# Editing a nanobody against tRNA 2-thiouridine synthesizing protein A

The surface this nanobody (VHH) covers is a helix and the neighbouring strands of tRNA 2-thiouridine synthesizing protein A from Aquisalimonas. It combines hydrophobic side chains with acidic ones and accessible backbone groups.

Target sequence: MTSHFDRELDVTGLNCPLPILRTKRELVRMDAGQVLRVMATDPHAVIDFLAFTEKTANRMVDYWDTDGIYYFLVEKAD

Starting nanobody: QVQLVESGGGPVEAGGSLRLSCAASGRVNPGMDMAWFRQAPGKEREFLSVLRWFLNRTSIADSVKGRFTMSRDPAKITVYLQMNGLKPEDTAVYYCAARLMGRGPGHYEAEDFDDWGQGTQVTVSS

Modelled complex:
């Protein structure tokens, strides 16, 4: 199931840098291998989340947009 | 705007193989998808495959699965379509397409893609 997630984080309505900061905070509370689904509306979030997962060990499982909402599936690293 | 240039088309005998290339330039970004479509005369553009660049993940249409394979060269920002076991019904203009945001599974319509190459003709003789 490619859409599996363990926790969900709604950061819609928030702008850079808040979506990433909230995501980092939530990931701290998660176990390795768990997947966080993040929902954002800031268009800059796309570049920010790709860069975030590229610069850290957290893995981008998938990403997409629907109806003005950007979704990111981020797997917590060890 | 992503600029797309296809190459590698041409005539080929039935049962033969071709490799198409599509080089991307301009406003590329790592979150983009690149895809192959084809259009036979009098038909709509048919989805063949898509590569999600950041994930290096491909999906391929059932109609060509097992015969066509999509891959990339990240150093050249280029995708390939390897076509084996070609048949006369594969005769078409093959197009490369790109979109700046990957949309996940189920978004394989021509309308889901923003930028297109000019196409390369593949003609399969019997």
């Amino acid at each position: 199931m490619t859409s599996h997630f363990d926790r969900e984080l709604d950061v819609t309505g928030l702008n850079c840098p808040l979506p990433i900061l909230r995501t980092k905070r939530e990931l701290v509370r998660m176990d390795a291998g768990q997947v966080l689904r993040v929902m954002a509306t800031d268009p800059h979030a796309v570049i920010d989340f790709l860069a975030f997962t590229e610069k850290t060990a957290n893995r981008m499982v998938d990403y997409w947009d629907t109806d003005g909402i950007y979704y990111f599936l981020v797997e917590k690293a060890d | 705007q992503v600029q797309l240039v296809e190459s590698g088309g041409g005539p080929v005998e039935a049962g033969g193989s071709l490799r198409l290339s599509c080089a991307a330039s301009g406003r590329v970004n790592p979150g983009m998808d690149m895809a192959w479509f084809r259009q036979a005369p009098g038909k709509e553009r048919e989805f063949l495959s898509v590569l999600r660049w950041f994930l290096n993940r491909t999906s391929i249409a059932d109609s060509v699965k097992g015969r066509f394979t999509m891959s990339r060269d990240p150093a050249k920002i280029t995708v390939y379509l390897q076509m084996n076991g070609l048949k006369p019904e594969d005769t078409a203009v093959y197009y490369c397409a790109a979109r700046l945001m990957g949309r996940g599974p189920g978004h394989y319509e021509a309308e889901d893609f923003d930028d297109w190459g000019q196409g390369t003709q593949v003609t399969v003789s019997s």

Numbering is sequential along each chain, with no antibody scheme applied. The structures were computed rather than measured, so every effect on binding is a prediction.

## 1. G31N and G104L

Binder Gly31 in CDR1 made a backbone hydrogen bond to target Tyr63, and Gly104 in CDR3 grazed target Tyr63 and Trp64. In terms of predicted binding, the pair was a large step backward from the starting design. No reliable pose emerged, perhaps because one or both sites lacked room for the added side chain.

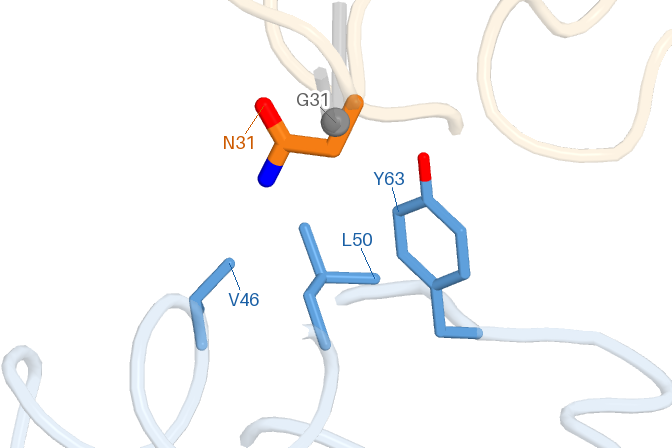
G31N beside target Val46, Leu50 and Tyr63, with the old side chain gray, the new one orange and target residues blue. Only one of the repeated predictions is pictured each time, with dashes for its possible hydrogen bonds; the discussion ignores those that don't recur across predictions.

## 2. P30S and R52H

Binder Pro30 brushed target Leu50 and Tyr63, while Arg52 in CDR2 formed a salt bridge with target Asp62 and a hydrogen bond to the Tyr63 backbone. The modelled hold on the target was neither tighter nor looser, and the starting design stayed.

The pose shifted. His52 only grazed Tyr63 and the bond from binder Gly31 disappeared. Binder Phe54 traded target Met60 and Tyr63 for Ile47 and Ala51, and binder Leu55 reached target Leu50. This helix packing may have offset the lost polar bonds.

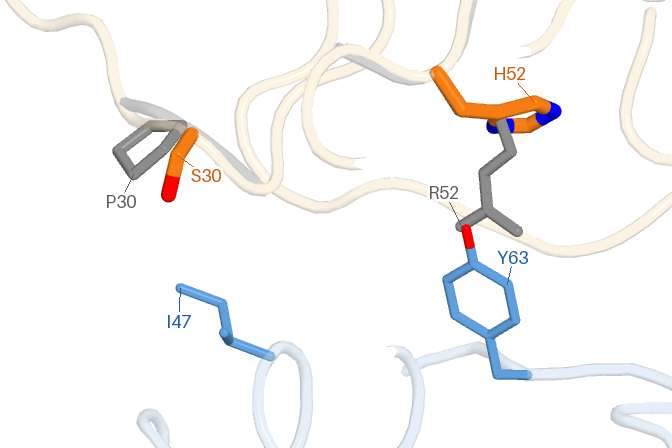
R52H and P30S near target Ile47 and Tyr63, with the old binder laid onto the new pose.

## 3. D33V and M101Y

Binder Asp33 had no steady target contact, whereas Met101 packed against target Val46, Tyr63, Trp64 and Asp65. The prediction was that these edits greatly weakened binding, and no dependable pose was found. A rigid tyrosine ring may not fit where flexible methionine did, although D33V could also have disturbed CDR1.

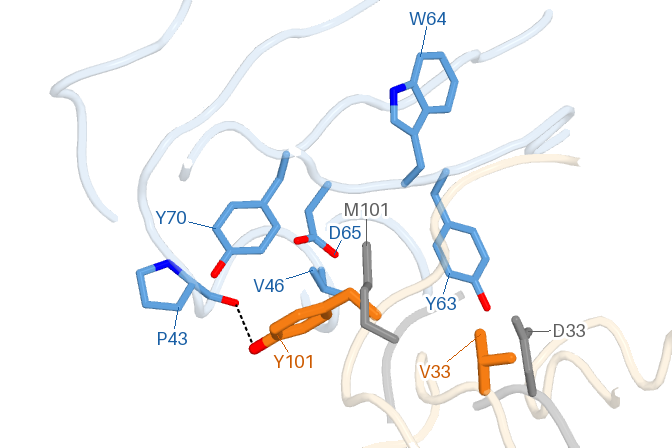
M101Y and D33V with target Pro43, Val46, Tyr63, Trp64, Asp65 and Tyr70.

## 4. G102P and R103K

Binder Gly102 lightly touched target Tyr63, Trp64 and Asp65, and Arg103 grazed the latter two. For predicted binding, this variant improved on the starting design, and both edits were carried forward.

Pro102 packed on Tyr63 and Trp64 and made a backbone-to-backbone hydrogen bond with Asp65. Lys103 gained a backbone hydrogen bond to target Thr66, though binder Arg52 lost its bond to Tyr63. The pair probably seated CDR3 more closely against the strand.

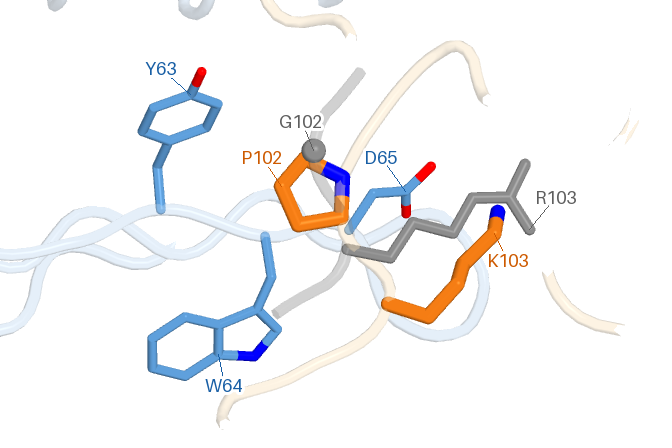
G102P and R103K against target Tyr63, Trp64 and Asp65.

## 5. G31L and L55F

Binder Gly31 still bonded to target Tyr63, and Leu55 packed on target Met60 and Tyr63. The computed hold became far looser than in the best design so far, with no convincing pose. Both edits added bulk around Tyr63, so crowding was a plausible cause.

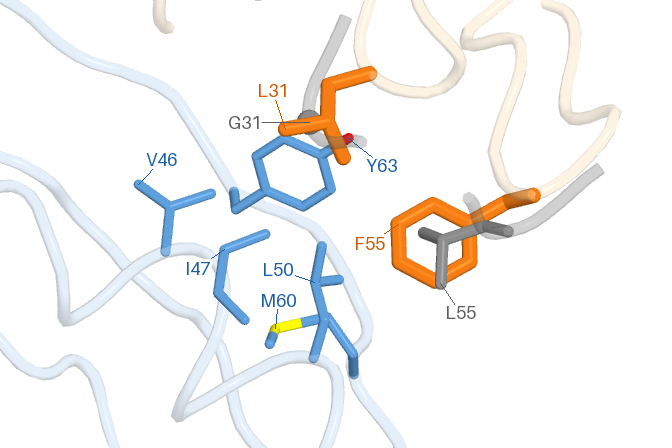
L55F and G31L among target Val46, Ile47, Leu50, Met60 and Tyr63.

## 6. P30T and L55D

Binder Pro30 skimmed target Ile47, Leu50 and Tyr63, and Leu55 lay on target Met60 and Tyr63. These edits were expected to weaken binding severely, and the complex could not be placed with confidence. Aspartate probably suited this greasy spot poorly, especially near acidic target Asp62, but P30T was not tested alone.

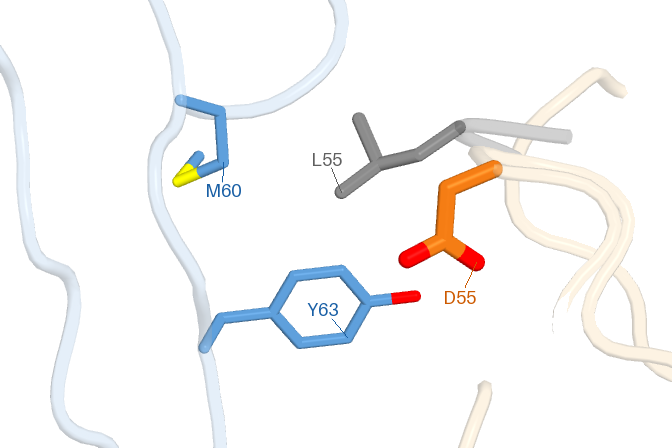
L55D beside target Met60 and Tyr63.

## 7. G31S and M101I

Binder Gly31 bonded through its backbone to target Tyr63, while Met101 packed on target Val46, Tyr63, Trp64, Asp65 and Tyr70. In predicted binding, the pair was an improvement over the best design so far, and both edits were kept.

Ser31 and Ile101 preserved those contacts. Binder Arg57 no longer sat near the like charge of target Arg59, while binder Lys103 lost its bond to target Thr66. Reduced repulsion may have helped, but the contacts did not clearly explain the gain.

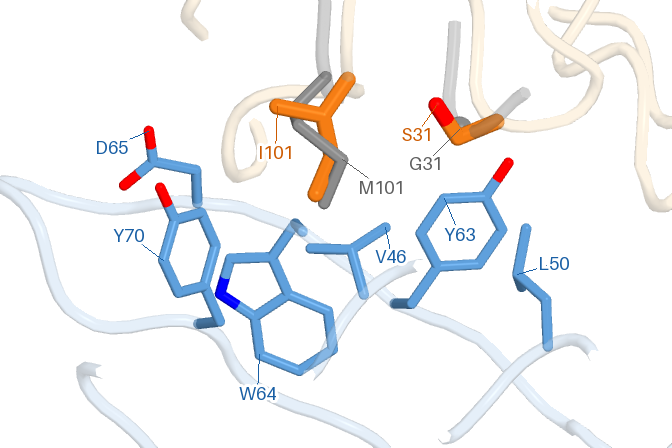
M101I and G31S with target Val46, Leu50, Tyr63, Trp64, Asp65 and Tyr70.

## 8. M34I and R99P

Neither binder Met34 nor Arg99 touched the target steadily. The modelled grip became much looser, and no trustworthy pose remained. The damage was presumably internal to the nanobody, where proline could distort the base of CDR3 or isoleucine could alter packing beneath CDR1.

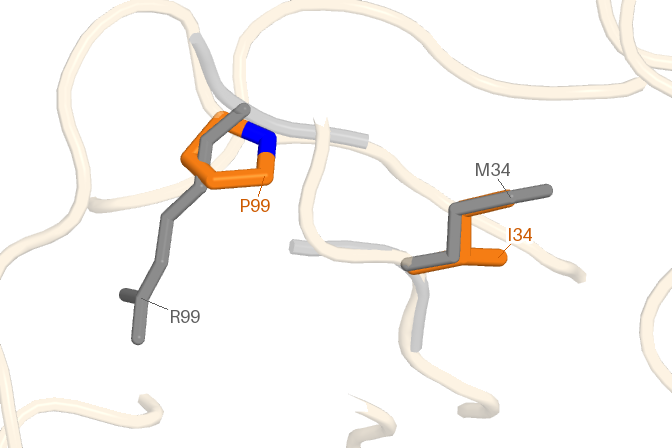
M34I and R99P laid onto the earlier design's pose, with no target residue close enough to draw.

## 9. I101M and P102G

These edits restored the original binder residues. Ile101 had packed on target Val46, Tyr70 and Tyr63 through Asp65, while Pro102 covered Tyr63 and Trp64 and bonded to the Asp65 backbone. Binding was predicted to be about unchanged, so Ile101 and Pro102 stayed.

Met101 made the same contacts, and Gly102 kept the backbone bond without the packing. Binder Arg52 stopped packing on Tyr63, but Lys103 gained a salt bridge to Asp65 and a backbone bond to target Thr66. Neither isoleucine nor proline therefore seemed essential.

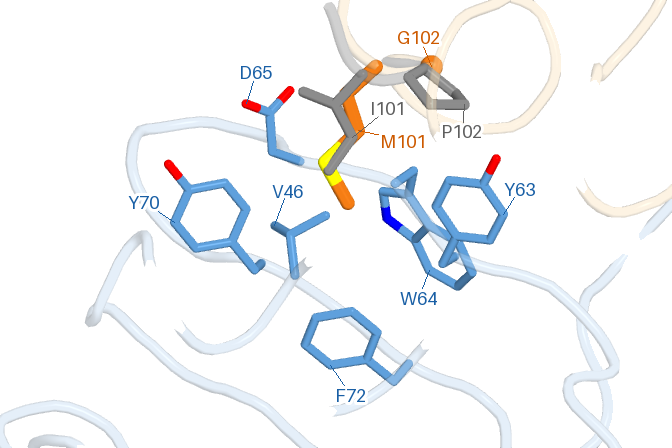
I101M and P102G with target Val46, Tyr63, Trp64, Asp65, Tyr70 and Phe72.

## 10. S31V and G104K

Binder Ser31 made the backbone bond to target Tyr63, and Gly104 grazed target Trp64, Asp65 and Thr66. For computed binding, this was a large step back from the best design so far.

Val31 kept the bond and packed on target Val46, Leu50 and Tyr63, while Lys104 packed on Trp64. The added contacts did not explain the loss. Larger side chains may have strained the loops.

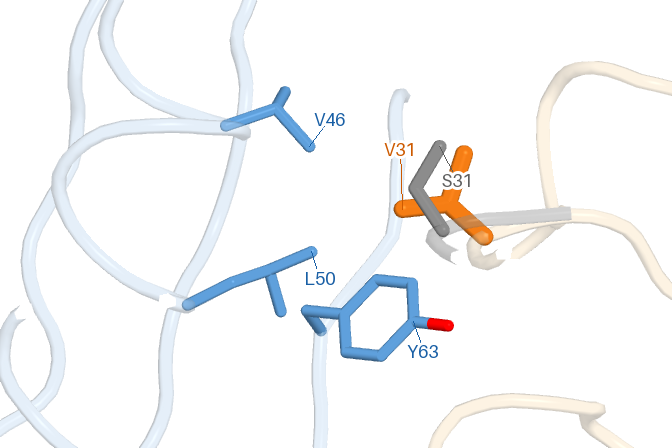
S31V beside target Val46, Leu50 and Tyr63.

## 11. N29T and H107T

Binder Asn29 and His107 both lacked steady target contacts. The predicted hold tightened, and this variant became the best design so far.

Thr29 just reached target Ile47, and Thr107 made no steady contact. Elsewhere, binder Pro30 packed on target Leu50, and Lys103 formed a salt bridge with target Asp65 and a backbone bond to Thr66. The benefit was probably indirect, through the positioning of the loops.

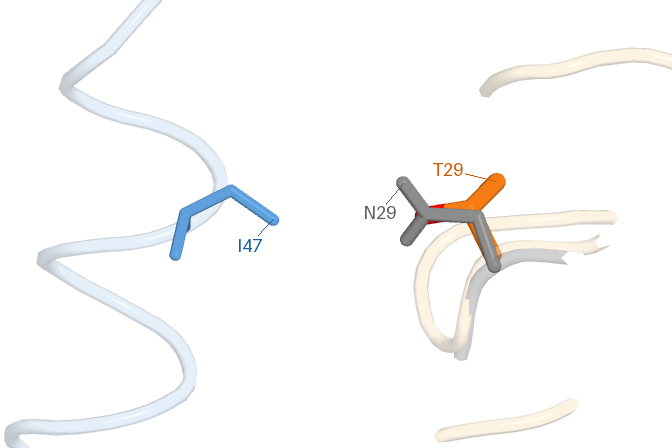
N29T near target Ile47.

## 12. T58V and A110P

Binder Thr58 and Ala110 had no lasting contact with the target. The edits were expected to leave binding about the same and were not kept. Val58 and Pro110 also stayed clear of the interface, consistent with the neutral result.

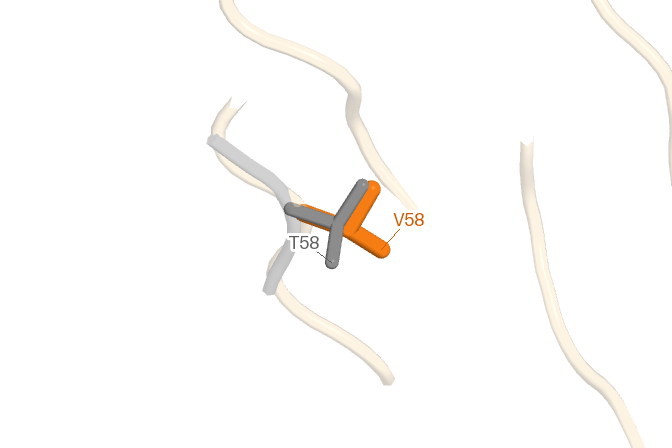
T58V, with no target residue close enough to draw.

## 13. A110P and F113Y

Binder Ala110 and Phe113 lay in CDR3 without steady target contacts. In terms of modelled binding, the pair fell behind the best design so far.

Neither new residue engaged the target, and binder Arg52 lost its packing on target Tyr63. Since A110P had been tolerated alongside T58V, suspicion fell on the added hydroxyl of Tyr113.

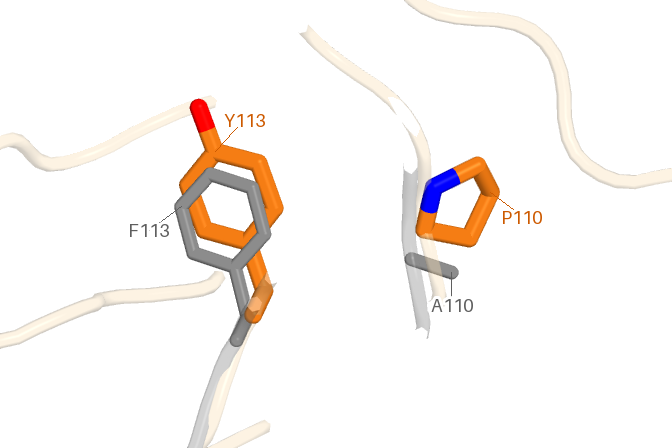
A110P and F113Y, with no target residue close enough to draw.

## 14. N56G and F113Y

Binder Asn56 in CDR2, like Phe113, made no regular target contact. The computed hold was looser than in the best design so far.

The new residues stayed off the target, but binder Arg52 lost its packing on target Tyr63, and Pro102 lost target Trp64. The repeated loss with F113Y suggested that Phe113 supported the binding loops, although that edit was never isolated.

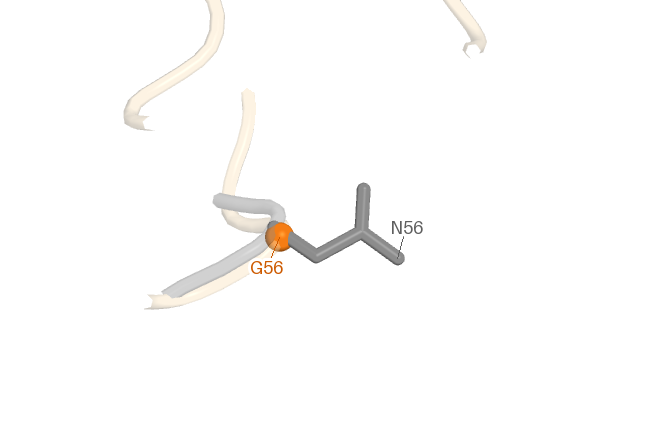
N56G, with no target residue close enough to draw.

## 15. S31H and I101Q

Binder Ser31 bonded to target Tyr63, and Ile101 occupied the patch around target Val46, Tyr63, Trp64 and Tyr70. The prediction was for far weaker binding, with no credible pose. Histidine may have been too large, or glutamine's amide too polar for that hydrophobic patch.

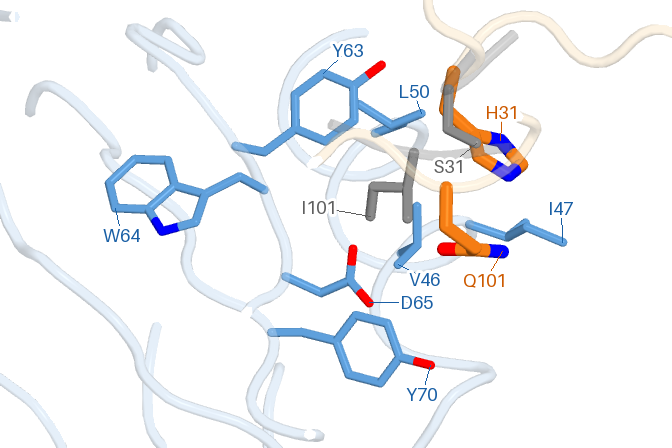
I101Q and S31H with target Val46, Ile47, Leu50, Tyr63, Trp64, Asp65 and Tyr70.

## 16. F54Y and P105H

Binder Phe54 packed on target Leu50, Glu54, Met60 and Tyr63, and Pro105 rested on target Trp64. Predicted binding took a step backward from the best design so far.

Tyr54 kept most of the packing and added hydrogen bonds to target Thr53, Glu54 and the helix backbone. His105 lost Trp64. Binder Gly104 gained a backbone bond to target Asp65, while Lys103 lost its bond to Thr66. The new bonds may not have repaid the lost packing and the cost of burying a hydroxyl.

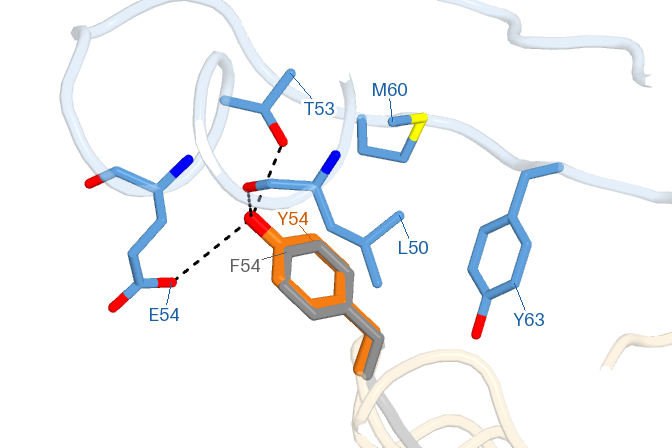
F54Y against target Leu50, Thr53, Glu54, Met60 and Tyr63.

## 17. V28T and L100A

Binder Val28 and Leu100 had no steady target partners. The modelled hold was neither tighter nor looser, so the edits were dropped. Neither replacement engaged the target, and binder Ser31 gained packing on target Tyr63. The original side chains apparently contributed little.

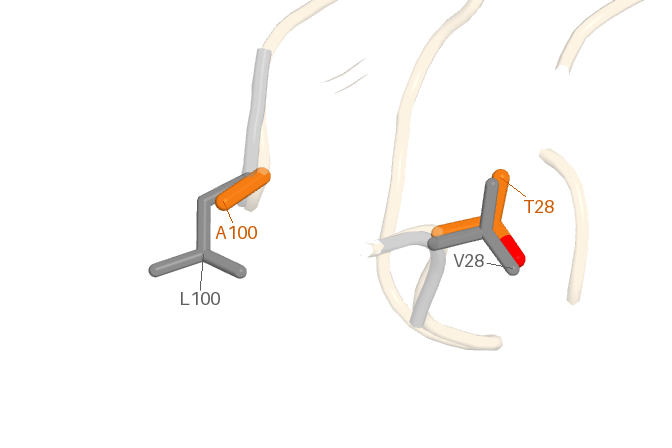
V28T and L100A, with no target residue close enough to draw.

## 18. R52K and L55W

Binder Arg52 formed a salt bridge with target Asp62 and packed on Tyr63, while Leu55 covered target Met60 and Tyr63. These edits were predicted to weaken binding sharply.

Lys52 kept the packing but lost the salt bridge. Trp55 extended to target Leu50, and binder Gly106 gained a backbone bond to Asp62. However, binder Pro30 lost Leu50, and Phe54 lost Met60 and Tyr63. The large indole probably displaced its neighbours, since losing the salt bridge had been tolerated with His52.

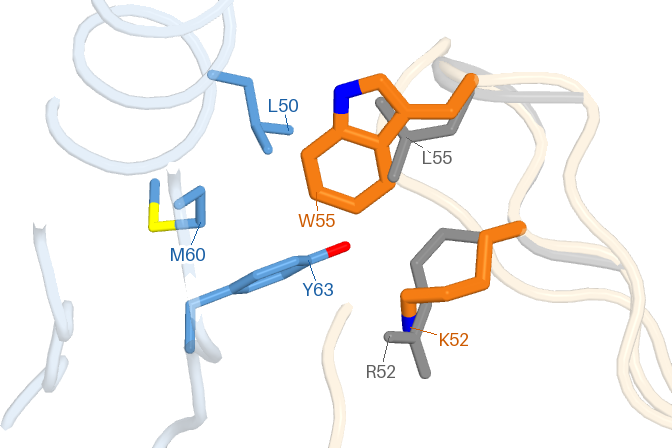
L55W and R52K near target Leu50, Met60 and Tyr63, with the old binder laid onto the new pose.

## 19. F54Y and G104Y

Binder Phe54 lay across target Leu50, Glu54, Met60 and Tyr63, and Gly104 skimmed target Trp64 through Thr66. In computed binding, the pair was a large step back from the best design so far.

Tyr54 bonded to the backbone of target Leu50 and Glu54 but packed only on Leu50. Tyr104 packed on Thr66, and binder Ser31 on Tyr63. Bulk at position 104 may have compounded a poorer fit at position 54.

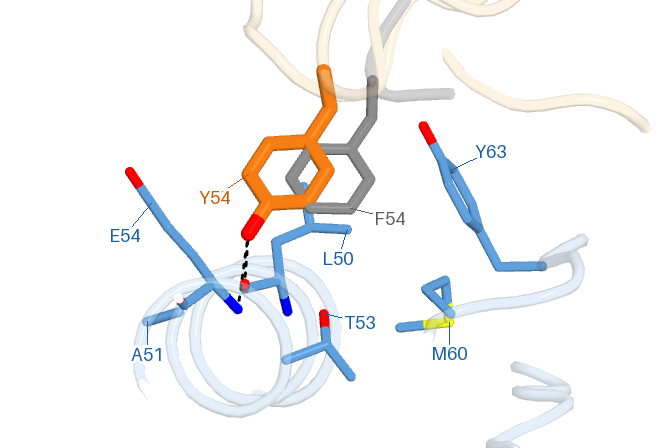
F54Y with target Leu50, Ala51, Thr53, Glu54, Met60 and Tyr63.

## The resulting design

Variant 11 was the best overall, carrying N29T, G31S, M101I, G102P, R103K and H107T. Its interface was modelled with confidence, and its predicted binding was far better than the starting design's.

Final sequence: QVQLVESGGGPVEAGGSLRLSCAASGRVTPSMDMAWFRQAPGKEREFLSVLRWFLNRTSIADSVKGRFTMSRDPAKITVYLQMNGLKPEDTAVYYCAARLIPKGPGTYEAEDFDDWGQGTQVTVSS

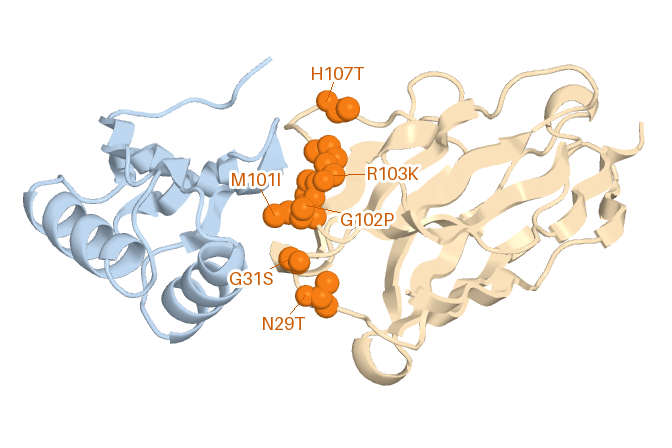
The final complex, with the target pale blue, the binder pale orange and side chains that differ from the start as orange spheres.

## What this target wants from a binder

The predictions favored surrounding target Tyr63 with all three loops. Binder Phe54 and Leu55 covered the hydrophobic patch at target Met60, with Phe54 and Pro30 reaching Leu50. Position 101 suited isoleucine or methionine against target Val46, Trp64 and Tyr70, and position 31 suited serine or glycine.

Polar contacts followed the target strand. Binder Arg52 and Lys103 paired with target Asp62 and Asp65, and Arg57 bonded to the backbone of target Val61. Proline or glycine at binder position 102 made a backbone bond with Asp65, while Pro105 rested on target Trp64.

The predictions disfavored anything larger than serine at binder position 31 or glycine at 104, aromatics or aspartate at 55, and tyrosine or glutamine at 101. Tyrosine at 54 or 113 and the M34I and R99P pair also fared poorly. All edits came in pairs, so these individual preferences remain inferences.